Designing a minibinder against a Mariprofundus exonuclease

The target is an exonuclease from Mariprofundus sp. NF.

Target sequence: MITILDFEASGLEPDSYPIQVAWNVGDEITSFLINPMTADDWDWWSSESELVHGIPRDFLIEHGSHIQDVAAAMVEHLSGTLVYSDAVSFDSFWCRRLFDAAGVQDKLLWRDFWFRINEGRPDSIPSSISWECGEWRRQLKQEALRNVILPEHKADNDVRIRMEIFRLATSG

Starting binder: SIDVAGMTNAERLALRDELIPELLALNDQRTAAKGAGDAALARRIRARMREILKIDNEIKLNLGYLEPEDYAIGSKEFDR

In silico complex, binder last:
């Protein structure tokens, strides 16, 4: 099993910050809500992003973990390993925001999740960017959603769904 | 000004991969400018970072134009 990581963020701005992170090591998922009050100047908030992830800011303050605990766990589990994300441009940035705020050096090695899935495409599909490959990936996701009966748009649920997509793509 | 919608998916992915290290470097440069008290430089860097994030989001949305939720890269996108 590859290591998959997902972030949820307060928005899509330079001042946005991570609010939830999840990843797997083997079959085990680690997940944190992130308390924005444990970082300096993490005040930016998007109502549009909240409509998607469903996590009120007050809930993060009450139940979220300290940024240093989150960053320490990420370093312990993920340093020196390949980390697969379906949104590497955003997730690498959210990771950097977290590690900067926690005073931790970012040494994570990012890889594209869907490029890894494409390696399992059937021989009848000639290109990873074709309509046929897109349809194959859609079918994998639909089957994963049927097998993993969890709502999307929570970082831990999304990691579990992608673990199932990977299992389906590689189980042959 | 960048026409992401007119690109091929290969061009969009190449642009994304080029912009990742730029965004991370600008984030470091913005922190340094704030620490030096150079508010004008910090604002210019923030403006470029915001532009990059908009381009990243536009790439994400266009990579999904066949089946927005299911397209290979950035599977969380919505159609325009």
């Amino acid at each position: 099993m590859i290591t998959i990581l997902d972030f949820e963020a307060s928005g899509l701005e330079p001042d946005s910050y991570p609010i939830q992170v999840a990843w797997n090591v083997g079959d085990e998922i680690t997940s944190f809500l992130i308390n924005p009050m444990t970082a300096d100047d993490w005040d930016w908030w998007s109502s549009e992003s909240e409509l998607v992830h469903g996590i009120p800011r007050d809930f993060l303050i009450e139940h979220g973990s300290h940024i240093q605990d989150v960053a320490a766990a990420m370093v312990e589990h993920l340093s020196g390993t390949l980390v697969y994300s379906d949104a590497v441009s955003f997730d690498s940035f959210w990771c950097r925001r977290l590690f900067d705020a926690a005073g931790v050096q970012d040494k994570l090695l990012w890889r594209d999740f869907w490029f890894r899935i494409n390696e399992g495409r059937p021989d009848s599909i000639p290109s990873s960017i074709s309509w046929e490959c897109g349809e194959w990936r859609r079918q994998l996701k639909q089957e994963a959603l049927r097998n993993v009966i969890l709502p999307e748009h929570k970082a831990d649920n999304d990691v579990r769904i992608r673990m199932e997509i990977f299992r389906l793509a590689t189980s042959g | 000004s960048i026409d992401v919608a007119g690109m091929t998916n290969a061009e969009r992915l190449a642009l994304r991969d080029e912009l990742i290290p730029e965004l991370l470097a600008l984030n470091d440069q913005r922190t340094a400018a704030k620490g030096a008290g150079d508010a004008a430089l910090a604002r210019r860097i923030r403006a470029r970072m915001r532009e990059i994030l908009k381009i990243d989001n536009e790439i994400k949305l266009n990579l999904g134009y066949l089946e927005p939720e299911d397209y290979a890269i950035g599977s969380k996108e919505f159609d325009r």

Every structure and binding outcome here comes from computation, not experiment.

1. What is the predicted effect of R30V with R46Y on binding? Result: Strongly negative. Binder Arg30 (helix 1) forms a salt bridge with target Asp15, and Arg46 (helix 2) with both Glu13 and Asp15. The mutant cannot be placed reliably, probably because neither replacement complements this acidic loop. The starting design remains the baseline, which changes only when a mutant outperforms it.

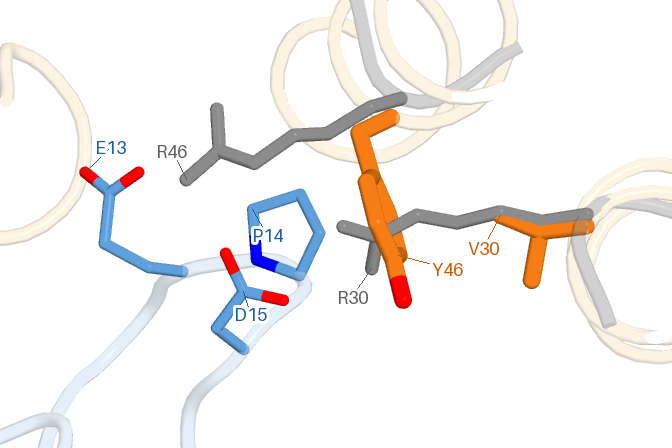
R30V and R46Y near target Glu13, Pro14 and Asp15, with old side chains gray, new ones orange and target residues blue. Throughout, dashed lines are the polar contacts of just the one model drawn; the text goes by what most predictions agree on, which may be fewer bonds.

2. Is L23F with L66I expected to increase affinity? Result: No, a large decrease is expected. Binder Leu23, in helix 1, rests against target Phe93, while loop residue Leu66 makes no lasting contact. No dependable binding position emerges. A phenyl ring may fit poorly at 23, though the mutations are not separated here.

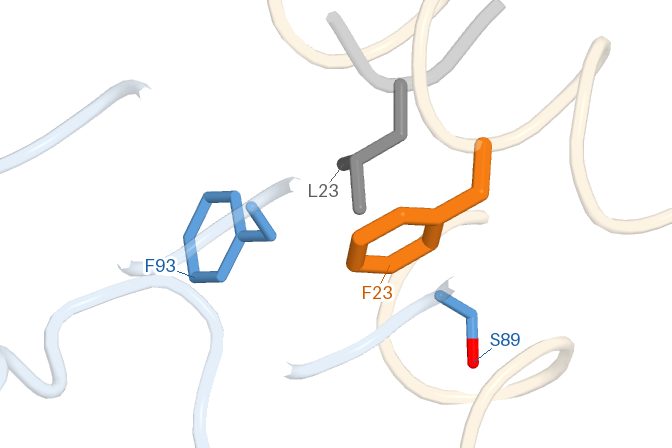
L23F beside target Ser89 and Phe93.

3. Is R50K with L66Q bad news for predicted binding? Result: No, it is neutral. In helix 2 of the binder, Lys50 keeps arginine's salt bridge to target Glu13 and its contact with Pro14. Gln66 only grazes target Trp114. Either positive side chain seems to serve at 50.

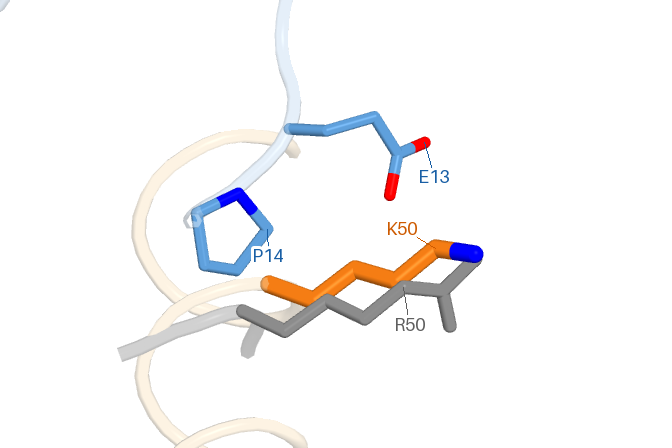
R50K beside target Glu13 and Pro14.

4. Would R16Y with I73T be expected to raise or lower binding? Result: Lower it, by a lot. Binder Arg16, in helix 1, pairs with target Asp112, whereas tyrosine lies against Ser89. Position 73, in helix 3, touches the target only lightly with either residue. The lost salt bridge is a plausible cause, but it is not tested alone.

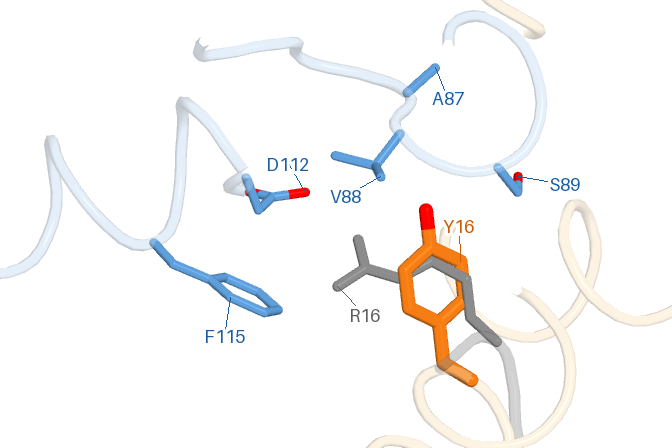
R16Y near target Ser89 and Asp112.

5. Is the N27A, K60E mutant a stronger or weaker predicted binder than the baseline? Result: Weaker. Shortening binder Asn27 removes a hydrogen bond to target Asp100 and most of its contact with Phe93. Glu60 still meets target Phe90 and adds Ala87, but reverses the charge near Asp86. Either mutation could be responsible.

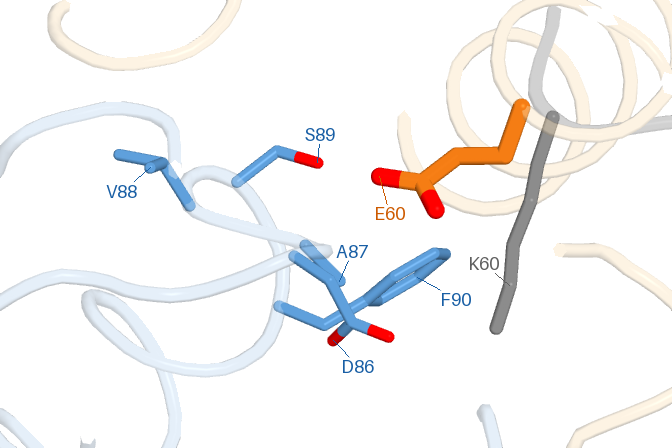
K60E near target Asp86, Ala87 and Phe90.

6. Is I20R predicted to bind worse than the baseline? Result: Yes, far worse. Binder Ile20, in helix 1, nestles against target Val88 and Ser89. Arginine reaches the same residues as the binder repositions, so the contacts alone do not explain the drop. A long, charged side chain probably suits this largely nonpolar spot poorly.

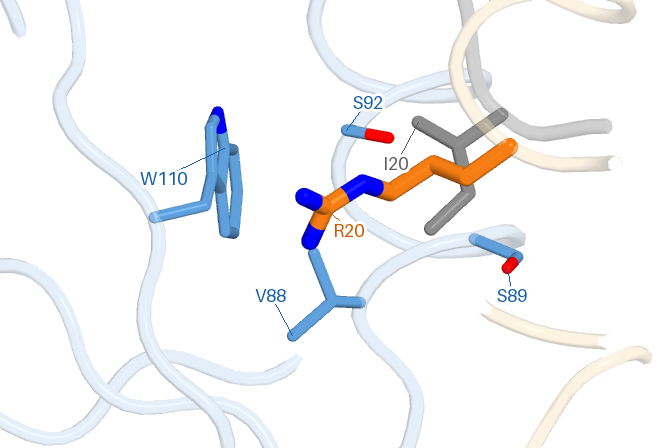
I20R beside target Val88 and Ser89.

7. How does R30K affect computed binding? Result: Negatively. Binder Lys30 retains the salt bridge to target Asp15 and hydrogen-bonds to the Pro14 backbone, but lies near the positive Arg97. The binder also moves, and its Arg46 loses target Glu13. Arginine's shape apparently matters here as well as its charge.

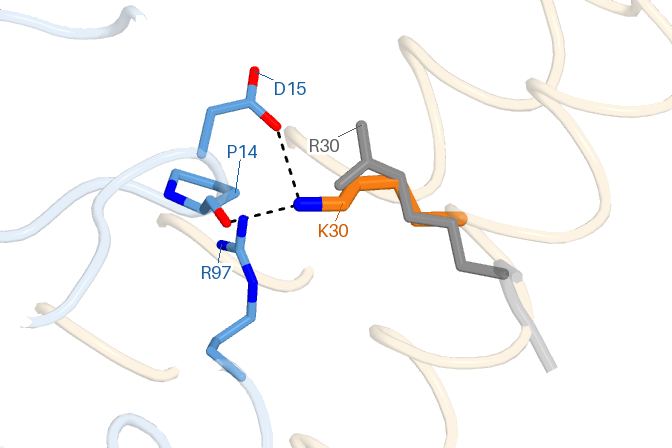
R30K among target Pro14, Asp15 and Arg97.

8. Should we expect L23S to increase affinity? Result: No, expect a large decrease. With a small, polar serine replacing the binder leucine that meets target Phe93, no credible complex is predicted. Together with mutant 2, this suggests that position 23 needs a nonpolar side chain of about leucine's size.

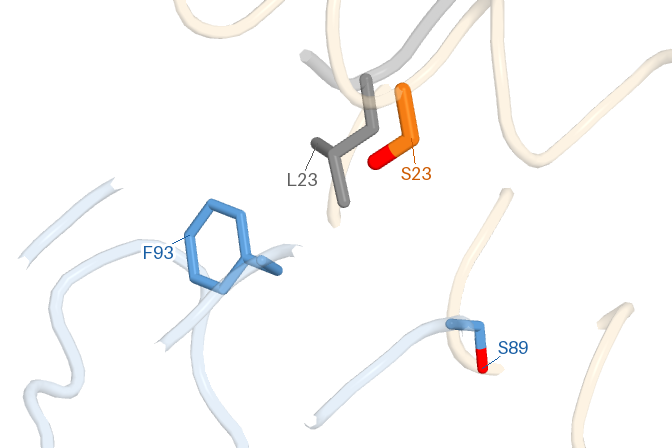
L23S beside target Ser89 and Phe93.

9. Does E67D spell trouble for predicted binding? Result: No, it makes little difference. Glu67, in a binder loop, leans on target Arg138, and the shorter aspartate has no consistent partner. That contact seems dispensable.

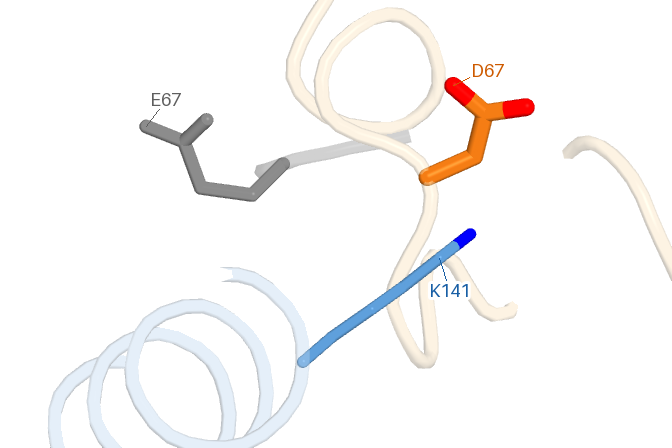
E67D with target Lys141.

10. Is I73Y predicted to raise or lower binding? Result: Neither, most likely. Binder Ile73 merely brushes target Asp86. Tyrosine hydrogen-bonds to target Glu8 and the Ala9 backbone and contacts Ser49, Val52 and His53. However, binder Asp70 ends up near target Glu152, and repulsion between them may offset the gain.

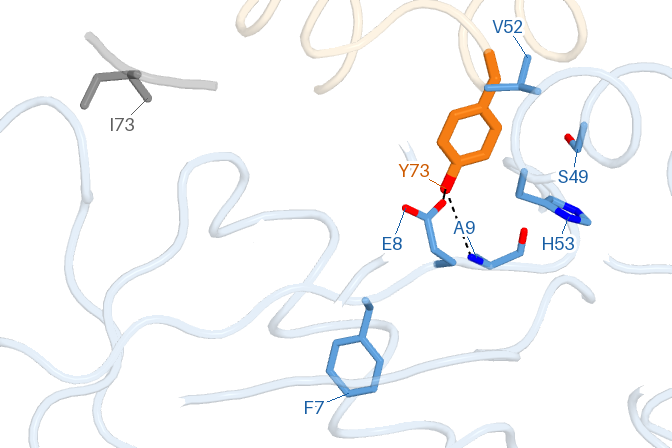
I73Y among target Glu8, Ala9, Ser49, Val52 and His53.

11. Is the L53I, L66I mutant modelled as stronger or weaker than the baseline? Result: Weaker. Binder Leu53, in helix 2, spans target Glu13, Pro14, Phe90 and Phe93. Isoleucine, which branches closer to the backbone, gains Leu12 but loses Phe93, while binder Ile66 stays clear of the target. The lost aromatic contact may outweigh the hydrogen bonds gained elsewhere.

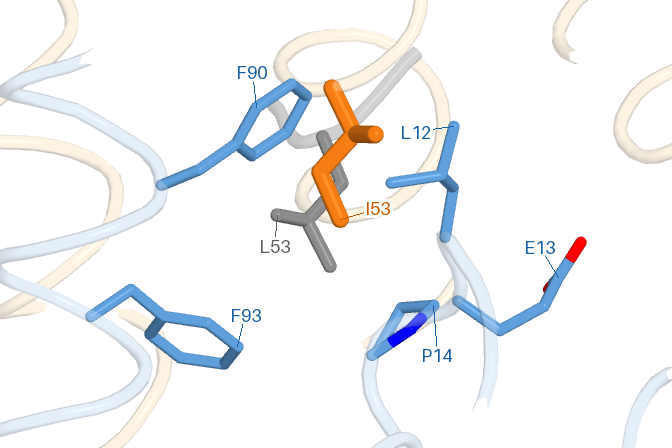
L53I among target Leu12, Pro14, Phe90 and Phe93.

12. Does L53R make a worse predicted binder? Result: Yes, much worse. Arginine keeps both target phenylalanines and hydrogen-bonds to the Leu12 backbone, but gives up packing against Glu13 and Pro14. Binder Leu23 also loses target Phe93, and binder Arg46 its salt bridge to Glu13. Leucine seems better shaped than either substitute to join the target's loop and aromatic patch.

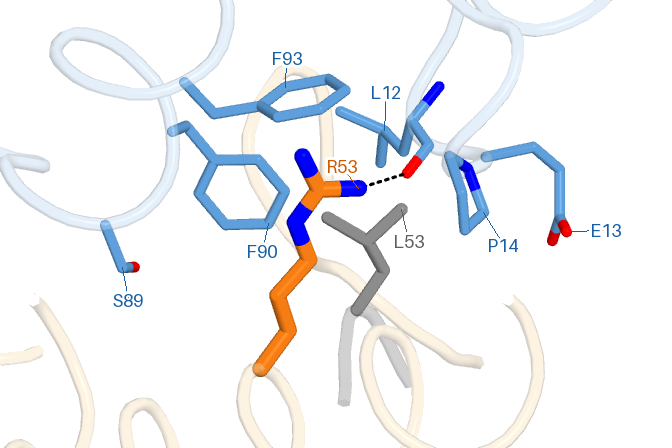
L53R among target Leu12, Pro14, Phe90 and Phe93.

13. What is the predicted effect of L24Q with D28E? Result: Negative. Binder Leu24, in helix 1, lies against target Phe93 and Arg96, and glutamine trades this for a hydrogen bond to Ser92. Binder Glu28 escapes the like-charge encounter that Asp28 has with target Asp100. That relief probably cannot repay the lost packing.

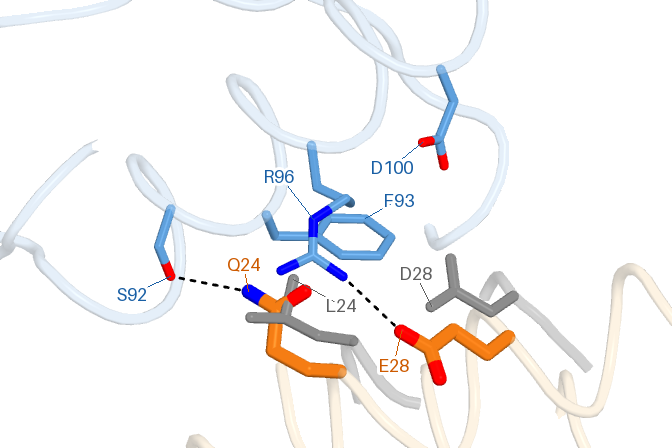
L24Q and D28E near target Ser92, Phe93, Arg96 and Asp100.

14. Is higher affinity expected from L66M with Y71F? Result: No, essentially no change is expected. Binder Met66 gains a hydrogen bond to target Lys141, though only through its backbone. Binder position 71 goes from skimming target Trp114 and Ile129 to skimming Arg137. Both side chains appear peripheral.

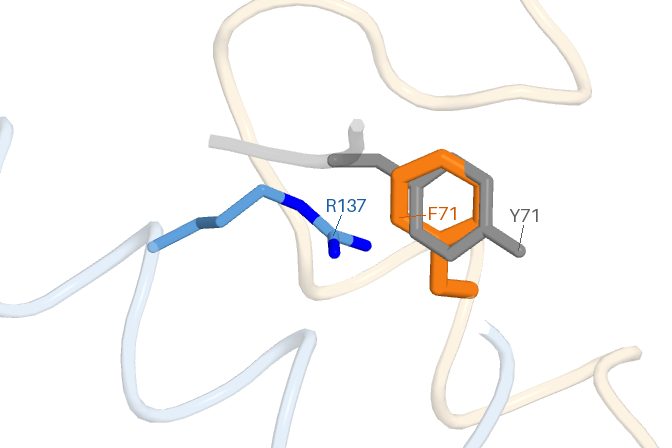
Y71F beside target Arg137.

15. Is R50K with D56Q bad news for modelled binding? Result: No, good news: predicted binding rises. Binder Lys50 preserves the salt bridge to target Glu13, and Gln56, also in helix 2, meets target Ser89 and Phe90 as aspartate did. These unchanged partners do not explain the gain. Since R50K appeared in neutral mutant 3, removing a charge beside Phe90 is the likelier reason, although D56Q is never tried alone. Both mutations enter the baseline.

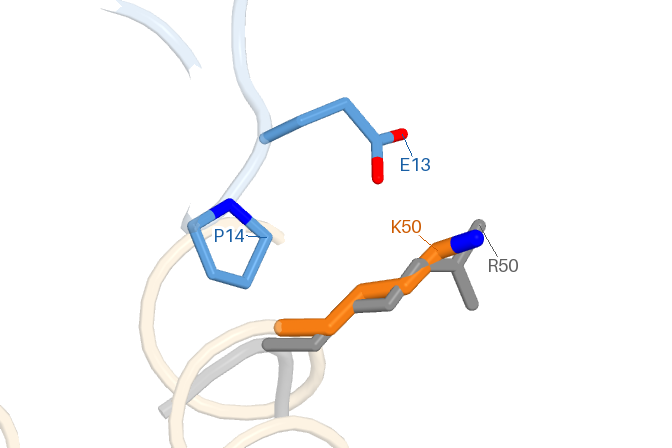
R50K beside target Glu13 and Pro14.

16. Would G74L be expected to raise or lower binding against this new baseline? Result: Raise it, most likely. Binder Gly74, in helix 3, has no side chain to offer, whereas leucine reaches target Ser49 and Val52. As the binder resettles, its Arg16, Asn57 and Lys60 gain target Val88, Phe90 and Ala87 respectively, though its Asn27 loses the hydrogen bond to Asp100. Added nonpolar contact and a steadier helix may both help. G74L is carried forward.

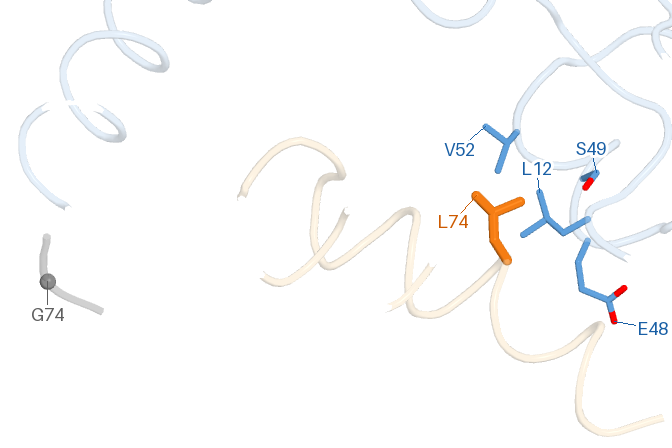
G74L near target Glu48, Ser49 and Val52.

17. Is Y65T a stronger or weaker predicted binder? Result: Neither, it is about on par with the baseline. Tyr65, in the binder's loop, hydrogen-bonds to target Asp112 and lies against Trp114. Threonine only brushes target Asp86 and Trp114, suggesting that tyrosine's contacts contribute little.

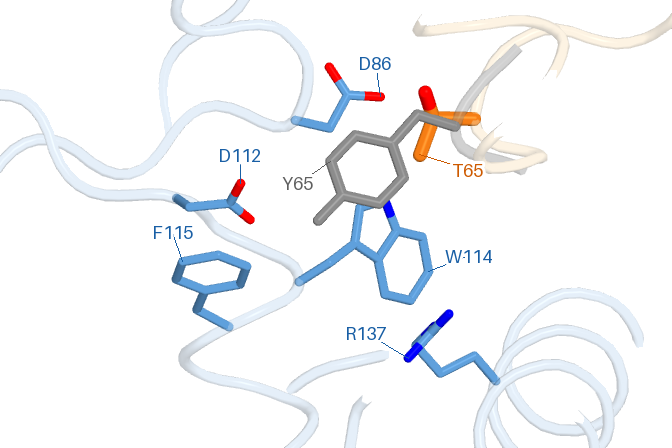
Y65T near target Asp86, Asp112 and Trp114.

18. Is E67R computed to bind worse than the baseline? Result: No, it is roughly equivalent. Binder Glu67 now forms a salt bridge with target Lys141, and arginine pairs with Glu152 instead. With a partner available for either charge, this position seems permissive.

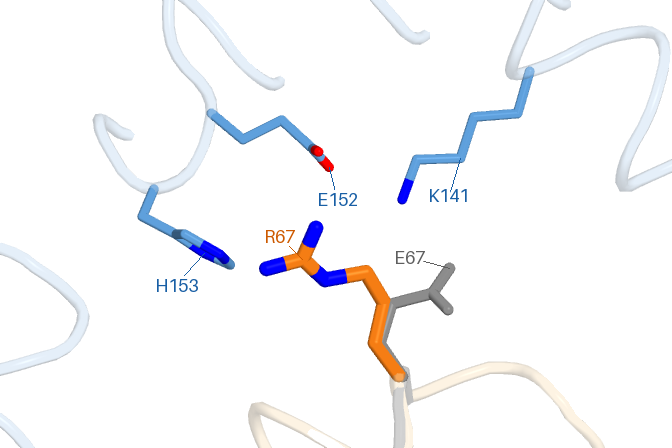
E67R near target Lys141, Glu152 and His153.

The best design is mutant 16, which carries R50K, D56Q and G74L and is predicted to bind far better than the starting design.

Final binder: SIDVAGMTNAERLALRDELIPELLALNDQRTAAKGAGDAALARRIRARMKEILKIQNEIKLNLGYLEPEDYAILSKEFDR

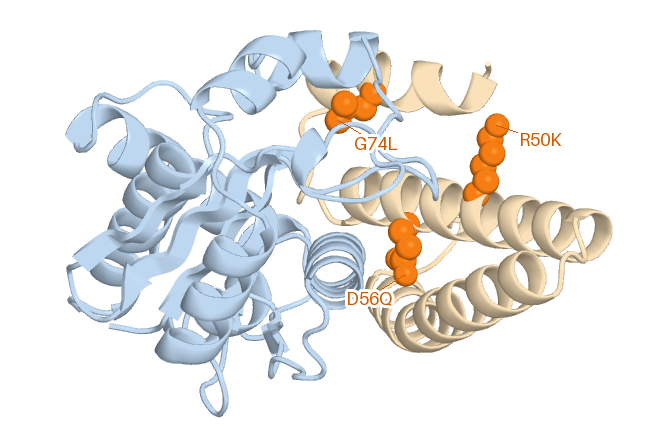
The final complex, with the target pale blue, the binder pale orange and side chains that differ from the start as orange spheres.

The predictions favor a nonpolar core: binder Leu23, Leu24 and Leu53 around target Phe93, with Leu53 also reaching Pro14 and Phe90, and Ile20 against Val88 and Ser89. Around it they favor positive binder residues facing target acids: Arg30 and Arg46 at the Glu13–Asp15 loop, lysine or arginine at 50, and probably Arg16 at Asp112. Binder Leu74 extends the interface to target Ser49 and Val52, and neutral Gln56 appears to suit Phe90.

Binder positions 65, 67 and 71 look tolerant, and extra contacts at 73 bring no predicted gain. The models argue against polar or charged residues in the core, against removing the flanking salt bridges, and against assuming that a conservative swap such as R30K is harmless.